The site on nucleoside diphosphate kinase poses a mixed chemical problem: charged and polar side chains lie close to aromatic and aliphatic ones. A binder has to cover the nonpolar surface while compensating for the water it strips from polar groups. Here a 71-residue minibinder is varied against this site, and each variant is compared with the best design so far. All structures and outcomes come from computed predictions of the interface, not from binding measurements.

Target sequence: MDRTFVMIKPDGVQRGQVGGIVSRFEAKGLKLVAARFEVLPESRVIEQYQEHLSKPFFPSLKSYIRGGPCFLMVWEGRNVVAIVRKMIGATNPQEAAPGTIRGDFGIDIGRNVIHASDSPESAAREIGIHFKPAELFAYTRVDESVVYEY

Starting binder: MDKFKVVKEKYNLTDEESKKMVNDILDYMEFKFGYLDIEAGMKAAGMSDEELEKELDKLFLEFMEDFVANQ

Structure prediction before any mutation:
Amino acid sequence: MDRTFVMIKPDGVQRGQVGGIVSRFEAKGLKLVAARFEVLPESRVIEQYQEHLSKPFFPSLKSYIRGGPCFLMVWEGRNVVAIVRKMIGATNPQEAAPGTIRGDFGIDIGRNVIHASDSPESAAREIGIHFKPAELFAYTRVDESVVYEY
Amino acid sequence: MDKFKVVKEKYNLTDEESKKMVNDILDYMEFKFGYLDIEAGMKAAGMSDEELEKELDKLFLEFMEDFVANQ
């Protein structure tokens, strides 16, 4: 079982999309192992976007992402990094297939609602930035035998 | 900038290949670099539409080169 980081951006929160997005991941059979609703602390924005720290646009990026609360999550499942990226859909909502989060909830590319880790390596890094080990819960769902084949 | 035309001409692609490549570059830029959050931040900071387009064109070309280098 793998884990991925997912963040509903401030625009997704403002649009009231948190419940709908969470429901899709649960309906897929993915297991929620961490969640936090917050305005990102400055130190974690710096860590998340460390490669942009010296770029002229970094102050405006930081100000934007801290302009309101995000909903941060960690989801667990088999091949979950790839599954979640498929469920999110294409970056441009106009190109995102119906049934994807961006295809159903987004219209304009600059309001794309949600972030997820792009790879297993990025997932491990991003989870470590935003969650302490004690905030990640190990538990077994009673339905695992009907979600996965062993 | 017309990203479709730029990619099509630079890599000598069919229309379908060019559409796919533009979408793949956008996905790469967004998931790896947070491209759209960068754009939203510049807008919120009061950058004009003209300045924004110019800066985003520079970023697209930079990230396109990074995309190609990491295939």

Substitutions always refer to the binder. The starting design cannot be placed on the target with confidence, so its contacts are unknown.

## Variant 1: Phe33Val/Gly41Pro

Phe33Val shrinks an aromatic residue in binder helix 2, and Gly41Pro puts proline into helix 3. Predicted affinity falls, and the binding mode remains uncertain. Proline may disturb the helix, but there are no contacts from which to judge either substitution.

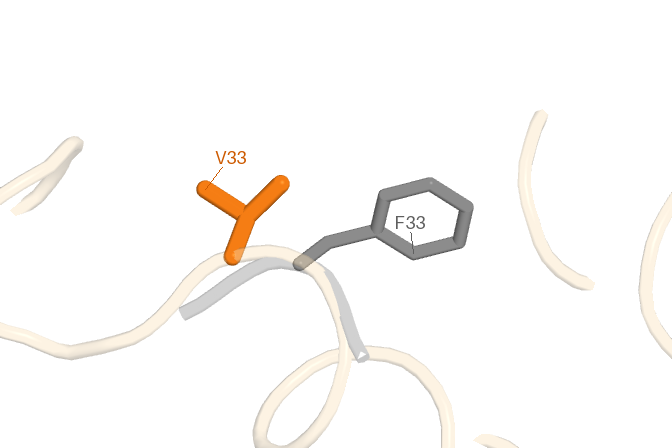
Phe33Val, with the old binder laid onto the new pose and the old side chain gray, the new one orange, and no target residue (blue in close-ups) near enough to draw. In every panel, a dashed line is a polar contact in that particular model; the text goes by what most predictions agree on, which may be fewer bonds.

## Variant 2: Lys32Glu/Asp37Asn/Ala45Phe

These substitutions reverse a charge in helix 2, remove one in helix 3 and add an aromatic ring further along it. Together they are predicted to destabilize the complex. With neither design reliably placed, the cause stays open.

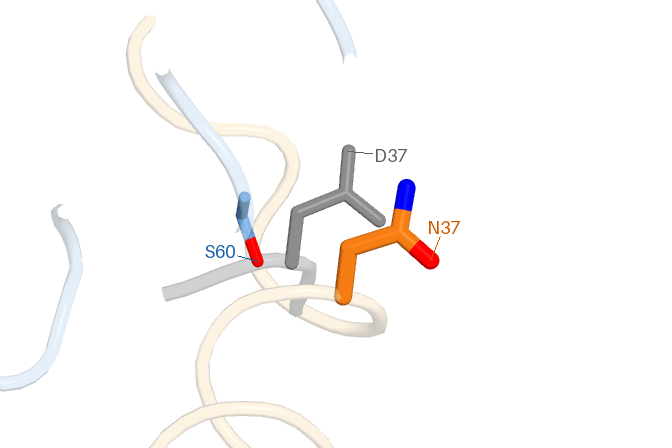
Asp37Asn near target Ser60, with the old binder laid onto the new pose.

## Variant 3: Ala40Trp/Gly41Tyr/Ala44Ser

Three small residues of helix 3 give way to two large aromatics and a serine. Predicted affinity falls relative to the start. The added bulk produces no well-defined interface, and the starting design is kept.

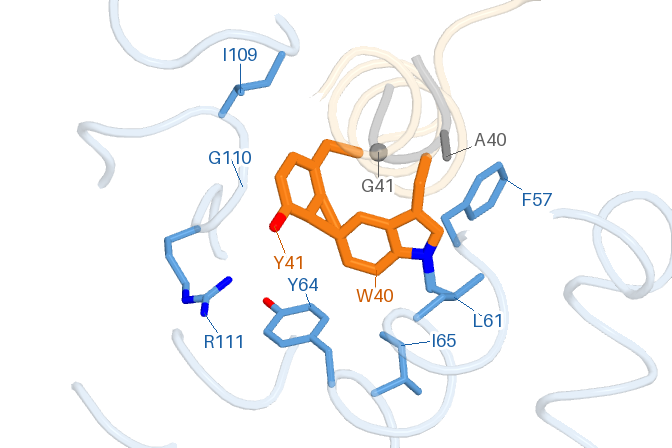
Gly41Tyr and Ala40Trp near target Phe57, Leu61, Tyr64 and Ile109, with the old binder laid onto the new pose.

## Variant 4: Glu30Asp/Leu36Met

Glu30Asp shortens an acidic side chain in helix 2, while Leu36Met replaces a branched hydrophobic residue in helix 3 with an unbranched one. Neither original residue has known partners. Predicted affinity rises, and this becomes the best design so far.

The binder now has a defined position. Its Asp30 forms a salt bridge with target Arg102, hydrogen bonds to Asn112 and rests against Thr91. Binder Met36 lies against target Thr91, Ile109 and Asn112. The shorter acid may place its charge more precisely, and flexible methionine may suit a partly polar surface, but their contributions are not separated.

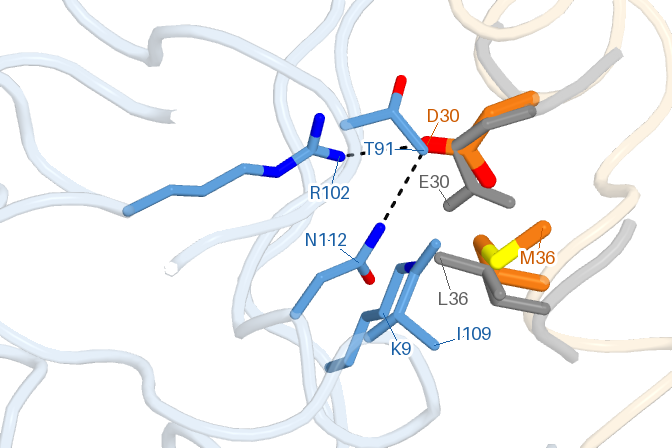
Glu30Asp and Leu36Met among target Lys9, Thr91, Arg102, Ile109 and Asn112.

## Variant 5: Asp27Asn/Ile38His/Leu59Phe

Binder Asp27, in helix 2, hydrogen bonds to the backbone and side chain of target Thr91. Binder Ile38, in helix 3, meets target His52, Phe57 and Leu61, and Leu59 of helix 4 also reaches that phenylalanine. With all three replaced, predicted affinity falls sharply and the binder's placement becomes uncertain. A polar histidine may fit the largely nonpolar patch poorly, although the lost charge or the larger residue at 59 could also matter.

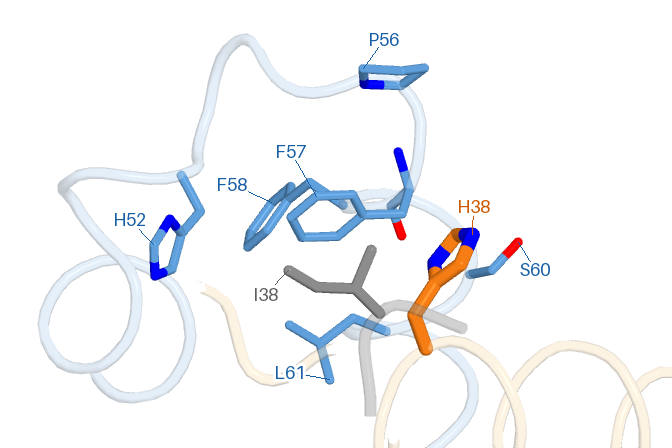
Ile38His beside target His52, Phe57 and Leu61.

## Variant 6: Ile38Phe/Gly41Leu/Met42Ala

All three positions lie in helix 3. Alongside Ile38, binder Met42 contacts target Phe57, and binder Gly41 grazes target Ser60, Leu61 and Tyr64. The combination is predicted to destabilize the complex greatly, leaving no reliable binding mode. Larger residues at 38 and 41 may hold the helix away from the target, while alanine offers less surface at 42.

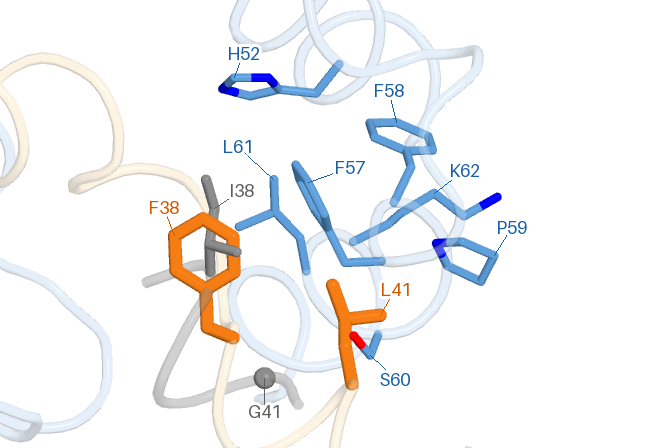
Gly41Leu and Ile38Phe near target His52, Phe57, Ser60 and Leu61, with the variant laid onto the earlier design's pose.

## Variant 7: Gly41Trp/Glu62Trp

Tryptophan replaces both Gly41, which skims the target helix around Leu61, and Glu62 of binder helix 4, which forms a salt bridge with target Lys55. Predicted affinity falls steeply, and no new contacts can be assigned. Crowding at 41 and removal of the ion pair are both plausible causes.

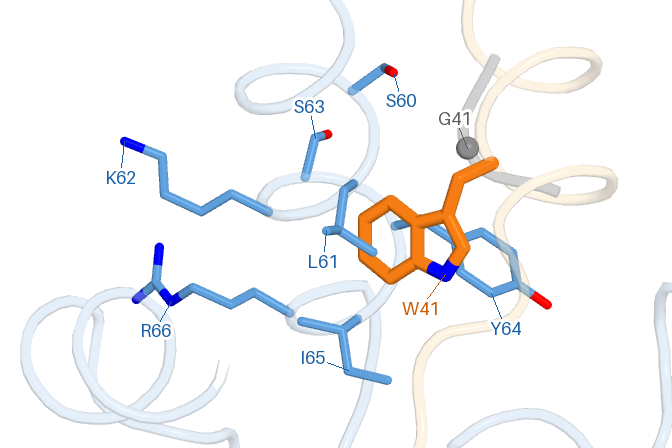
Gly41Trp near target Ser60, Leu61 and Tyr64, with the variant laid onto the earlier design's pose.

## Variant 8: Phe31Tyr/Asp37Asn

Phe31, in binder helix 2, sits among target Arg85, Ile88, Ala116 and Asp118. Binder Asp37 forms a salt bridge with target Lys9 and a hydrogen bond to Tyr49. The pair of substitutions brings a large fall in predicted affinity and an uncertain pose. Although both look conservative, tyrosine may bury a hydroxyl without a partner, and asparagine cannot balance the lysine's charge.

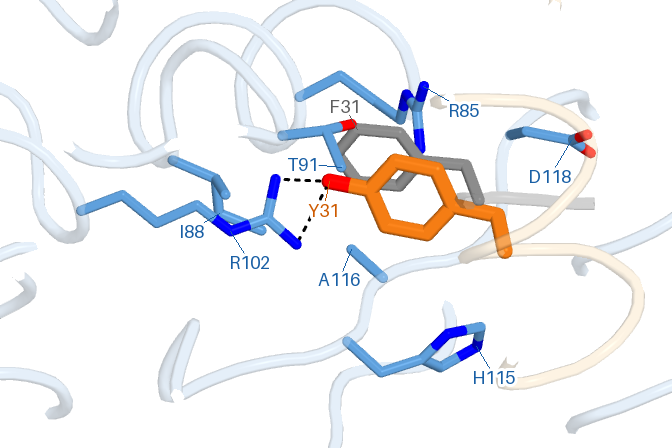
Phe31Tyr among target Arg85, Ile88, Ala116 and Asp118.

## Variant 9: Asp27Ser/Gly41Ala/Ala45Lys

This variant shortens Asp27, the hydrogen-bond partner of target Thr91, and enlarges binder Gly41 and Ala45, which both brush target Ser60. It is predicted to destabilize the complex, and the binder loses its clear placement. Serine may not reproduce the aspartate's bonds, or helix 3 may have little room for added atoms.

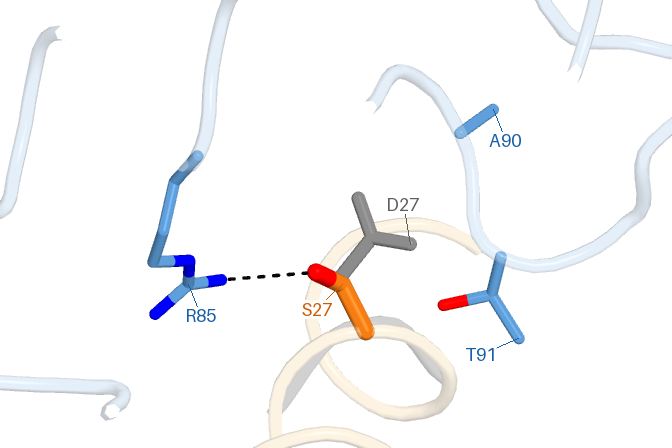
Asp27Ser near target Arg85, Ala90 and Thr91.

## Variant 10: Phe33His

Binder Phe33 leans against target Glu51 and His52 and makes a backbone hydrogen bond to the latter. With histidine in its place, predicted affinity rises, and the substitution is carried forward. His33 keeps the backbone bond and the contact with target Glu51, and now also hydrogen bonds to that glutamate. The gain probably comes from retaining a flat ring while offering a donor to the carboxylate, which phenylalanine cannot do.

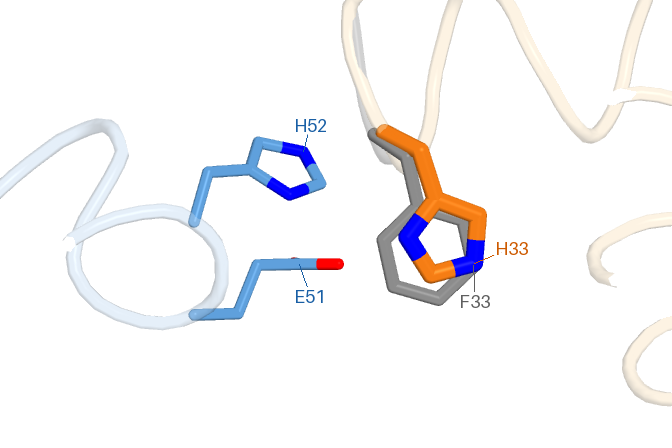
Phe33His beside target Glu51 and His52.

## Variant 11: Phe31Trp/Ala40Val/Leu59Met

Binder Phe31 now touches target Arg102 as well as its earlier neighbours, while binder Ala40 and Leu59 contact target Tyr64 and Phe57, respectively. Predicted affinity falls markedly on replacing them.

Trp31 keeps the same partners except Arg102, Val40 additionally reaches target Gly110, and Met59 stays against Phe57. Elsewhere, close packing is lost between binder Asp37 and target Lys9, and between binder Phe63 and target His52. The larger side chains may shift the binder enough to loosen other parts of the interface.

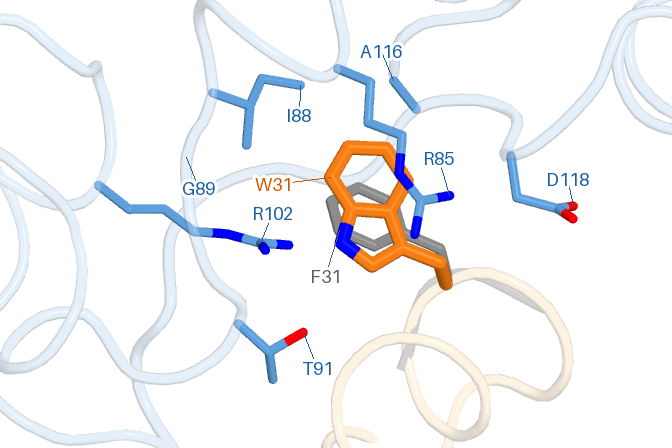
Phe31Trp among target Arg85, Ile88, Arg102, Ala116 and Asp118.

## Variant 12: Asp27Phe/Asp30Phe/Phe31Tyr

Both binder aspartates hydrogen bond to target Thr91, and Asp30 also engages target Asn112 and, at this stage, both Lys9 and Arg102. Binder Phe31 occupies the adjacent pocket. The variant is predicted to destabilize the complex severely, and no dependable pose remains. Phenyl rings can replace neither the salt bridges nor the hydrogen bonds, a likely cause, although Phe31Tyr may contribute.

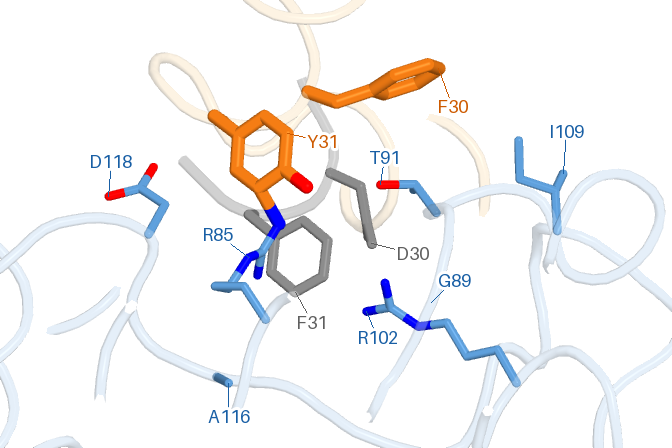
Phe31Tyr and Asp30Phe near target Arg85, Thr91, Arg102 and Asp118.

## Variant 13: Glu39Arg/Met42Leu

In helix 3, Glu39 has no persistent target partner, and Met42 rests on target Phe57. Predicted affinity is essentially unchanged, so the substitutions are not adopted. Arg39 reaches target Ile109, and Leu42 keeps the Phe57 contact. Binder His33 shifts its packing from target Glu51 to His52, while binder Asp30 and Asp37 lose hydrogen bonds to target Thr91 and Tyr49, respectively. The gains and losses may simply cancel.

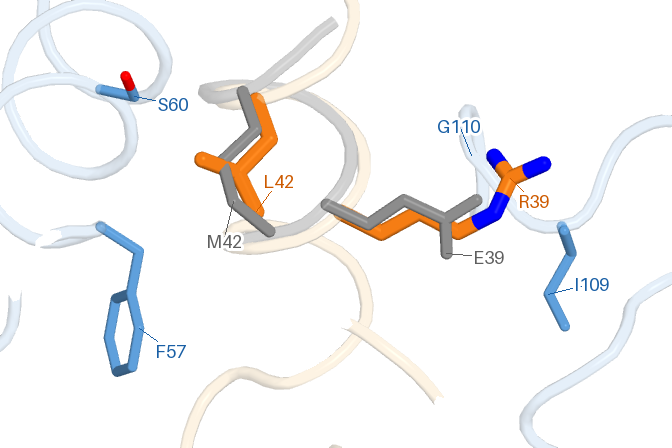
Met42Leu and Glu39Arg near target Phe57, Ser60, Ile109 and Gly110.

## Variant 14: Lys32Ile/His33Arg/Met36Phe

Binder Lys32 lies against target Asp118, binder His33 bonds to target Glu51 and His52, and binder Met36 covers target Thr91, Ile109 and Asn112. Changing all three makes predicted affinity fall sharply and leaves the binding mode unresolved. A rigid ring may not fit where methionine bends, arginine may overreach the glutamate, and isoleucine removes a positive charge beside an acid.

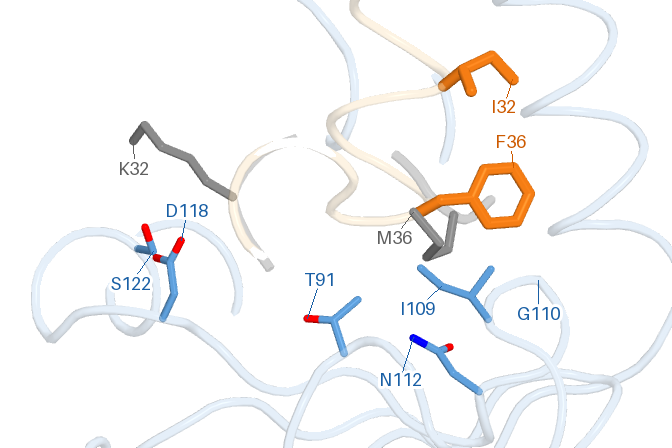
Met36Phe and Lys32Ile near target Thr91, Ile109, Asn112 and Asp118.

## Variant 15: His33Phe/Met36Leu

The starting residues return at position 33, facing target Glu51 and His52, and position 36, facing target Thr91, Ile109 and Asn112. This is predicted to destabilize the complex strongly. Both keep those neighbours, but Phe33 cannot hydrogen bond to Glu51. Binder Asp30 also loses its bond to target Asn112, and binder Phe31 and Phe63 separate from target Ala116 and His52, respectively. Because the loss is larger than the earlier gain from Phe33His, Met36 probably contributes too.

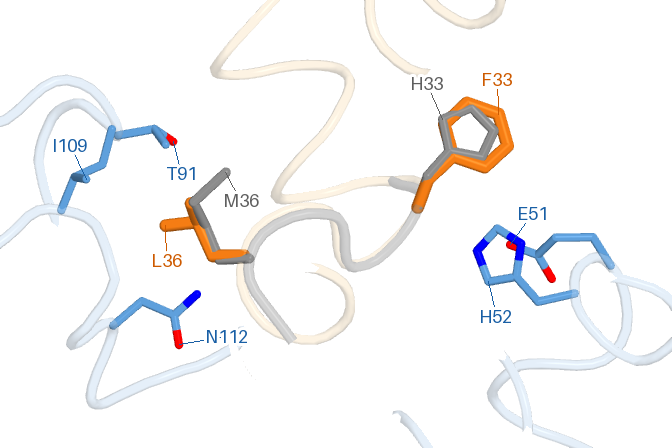
Met36Leu and His33Phe near target Glu51, His52, Thr91, Ile109 and Asn112.

## Variant 16: Ala40Pro

Proline replaces Ala40, which sits in helix 3 against target Tyr64. Predicted affinity falls steeply, and the binder can no longer be placed reliably. Proline lacks the amide hydrogen used in helical bonding, so it probably distorts the segment carrying Met36, Asp37 and Ile38.

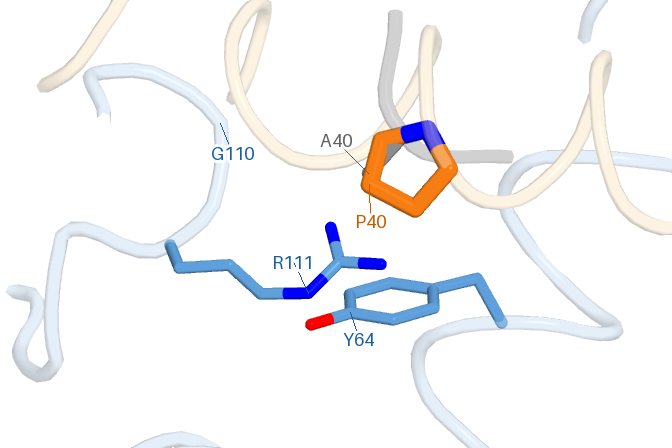
Ala40Pro near target Tyr64, Gly110 and Arg111.

## Variant 17: Met29Ala/Glu39Arg/Met42Leu

Met29Ala, in helix 2, joins the two substitutions of variant 13. Of the old residues, only Met42 has a consistent target partner, Phe57. Predicted affinity rises greatly, and all three substitutions enter the best design so far.

Leu42 retains that contact, Arg39 only grazes target Ile109 and Gly110, and Ala29 has no lasting contact. Binder Asp37 gains packing against target Tyr64 and loses it against Lys9, keeping the salt bridge, while binder Asp30 loses its hydrogen bond to target Thr91. Comparison with variant 13 points to Met29Ala, at least in this combination. The contacts do not explain the gain, though a smaller residue might let the binder's own helices settle differently.

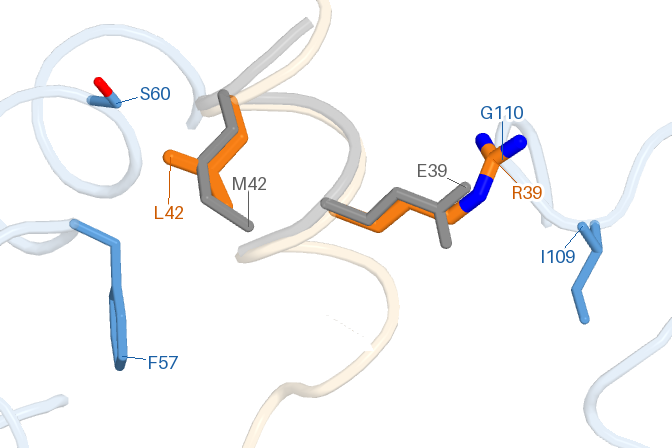
Met42Leu and Glu39Arg beside target Phe57, Ser60, Ile109 and Gly110.

## Variant 18: Asp37Met

Binder Asp37 pairs with target Lys9, hydrogen bonds to Tyr49 and touches Tyr64. Methionine here is predicted to destabilize the complex greatly. It contacts target Tyr64 and Ile65 but makes neither polar interaction. Binder Asp30 takes up a salt bridge with Lys9, binder His33 shifts toward target His52, and binder Ile38 loses contact with that histidine. Nonpolar contact apparently cannot compensate for a well-placed carboxylate.

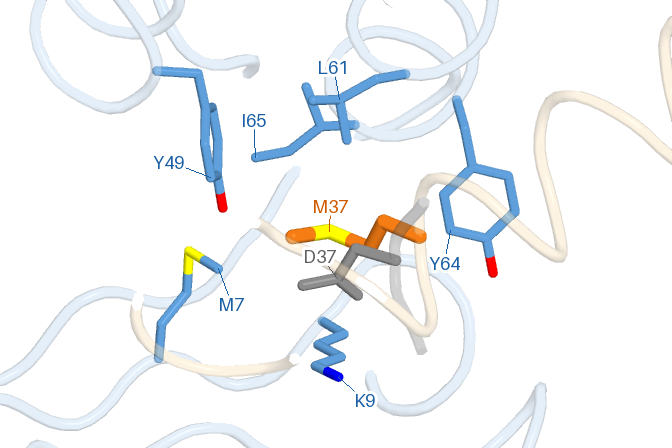
Asp37Met among target Lys9, Tyr49, Tyr64 and Ile65.

## Variant 19: Asn23Tyr

Asn23, in binder helix 2, makes only glancing contact with target Glu95. Tyrosine leaves predicted affinity about level and is not retained. Its contact with Glu95 is just as marginal, and binder Asp37 loses its packing against target Tyr64. Position 23 seems too peripheral for the ring to matter.

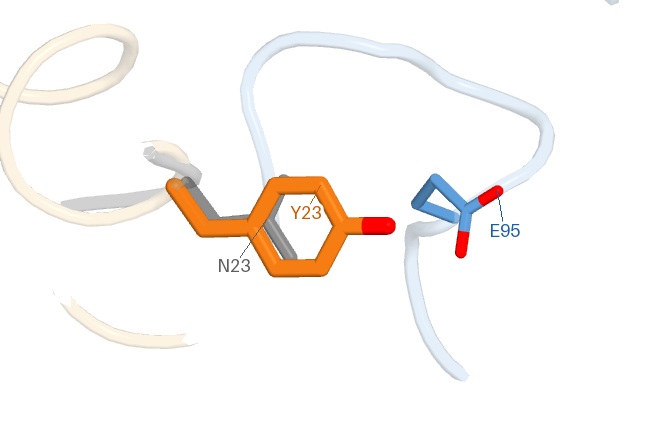
Asn23Tyr near target Glu95.

## What the target asks of a binder

The best design overall is variant 17, which carries Met29Ala/Glu30Asp/Phe33His/Leu36Met/Glu39Arg/Met42Leu. Its predicted affinity is far above that of the start, and its interface is modelled with confidence.

Final binder: MDKFKVVKEKYNLTDEESKKMVNDILDYADFKHGYMDIRAGLKAAGMSDEELEKELDKLFLEFMEDFVANQ

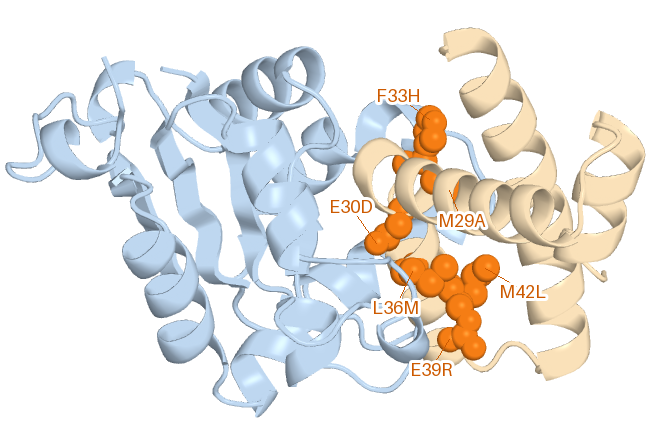
The whole final complex, with the target pale blue, the binder pale orange and side chains that differ from the start as orange spheres.

The predictions favor short acids at three binder positions: Asp27 for target Thr91, Asp30 for target Arg102 and Asn112, and Asp37 for target Lys9 and Tyr49. They also favor His33, a compact ring able to hydrogen bond to target Glu51. Single substitutions support Asp37 and His33, whereas the other two rest on combined changes.

Around these polar contacts, the preferred nonpolar residues appear to be a matter of fit more than size. Binder Phe31 occupies the pocket by target Ile88 and Ala116, with binder Lys32 beside target Asp118, and flexible Met36 covers target Thr91 and Ile109. Binder Ile38, Leu42, Leu59 and Phe63 share the target patch formed by His52, Phe57 and Leu61. Small residues are favored at binder positions 40 and 41 and, alongside Arg39 and Leu42, at the noncontacting position 29.

The predictions disfavor proline in helix 3 and removal of the interfacial carboxylates. Variants that enlarge positions 31, 38, 40 or 41, or put a ring at 36, also lose predicted affinity, although the effect of bulk is not isolated at any of these positions.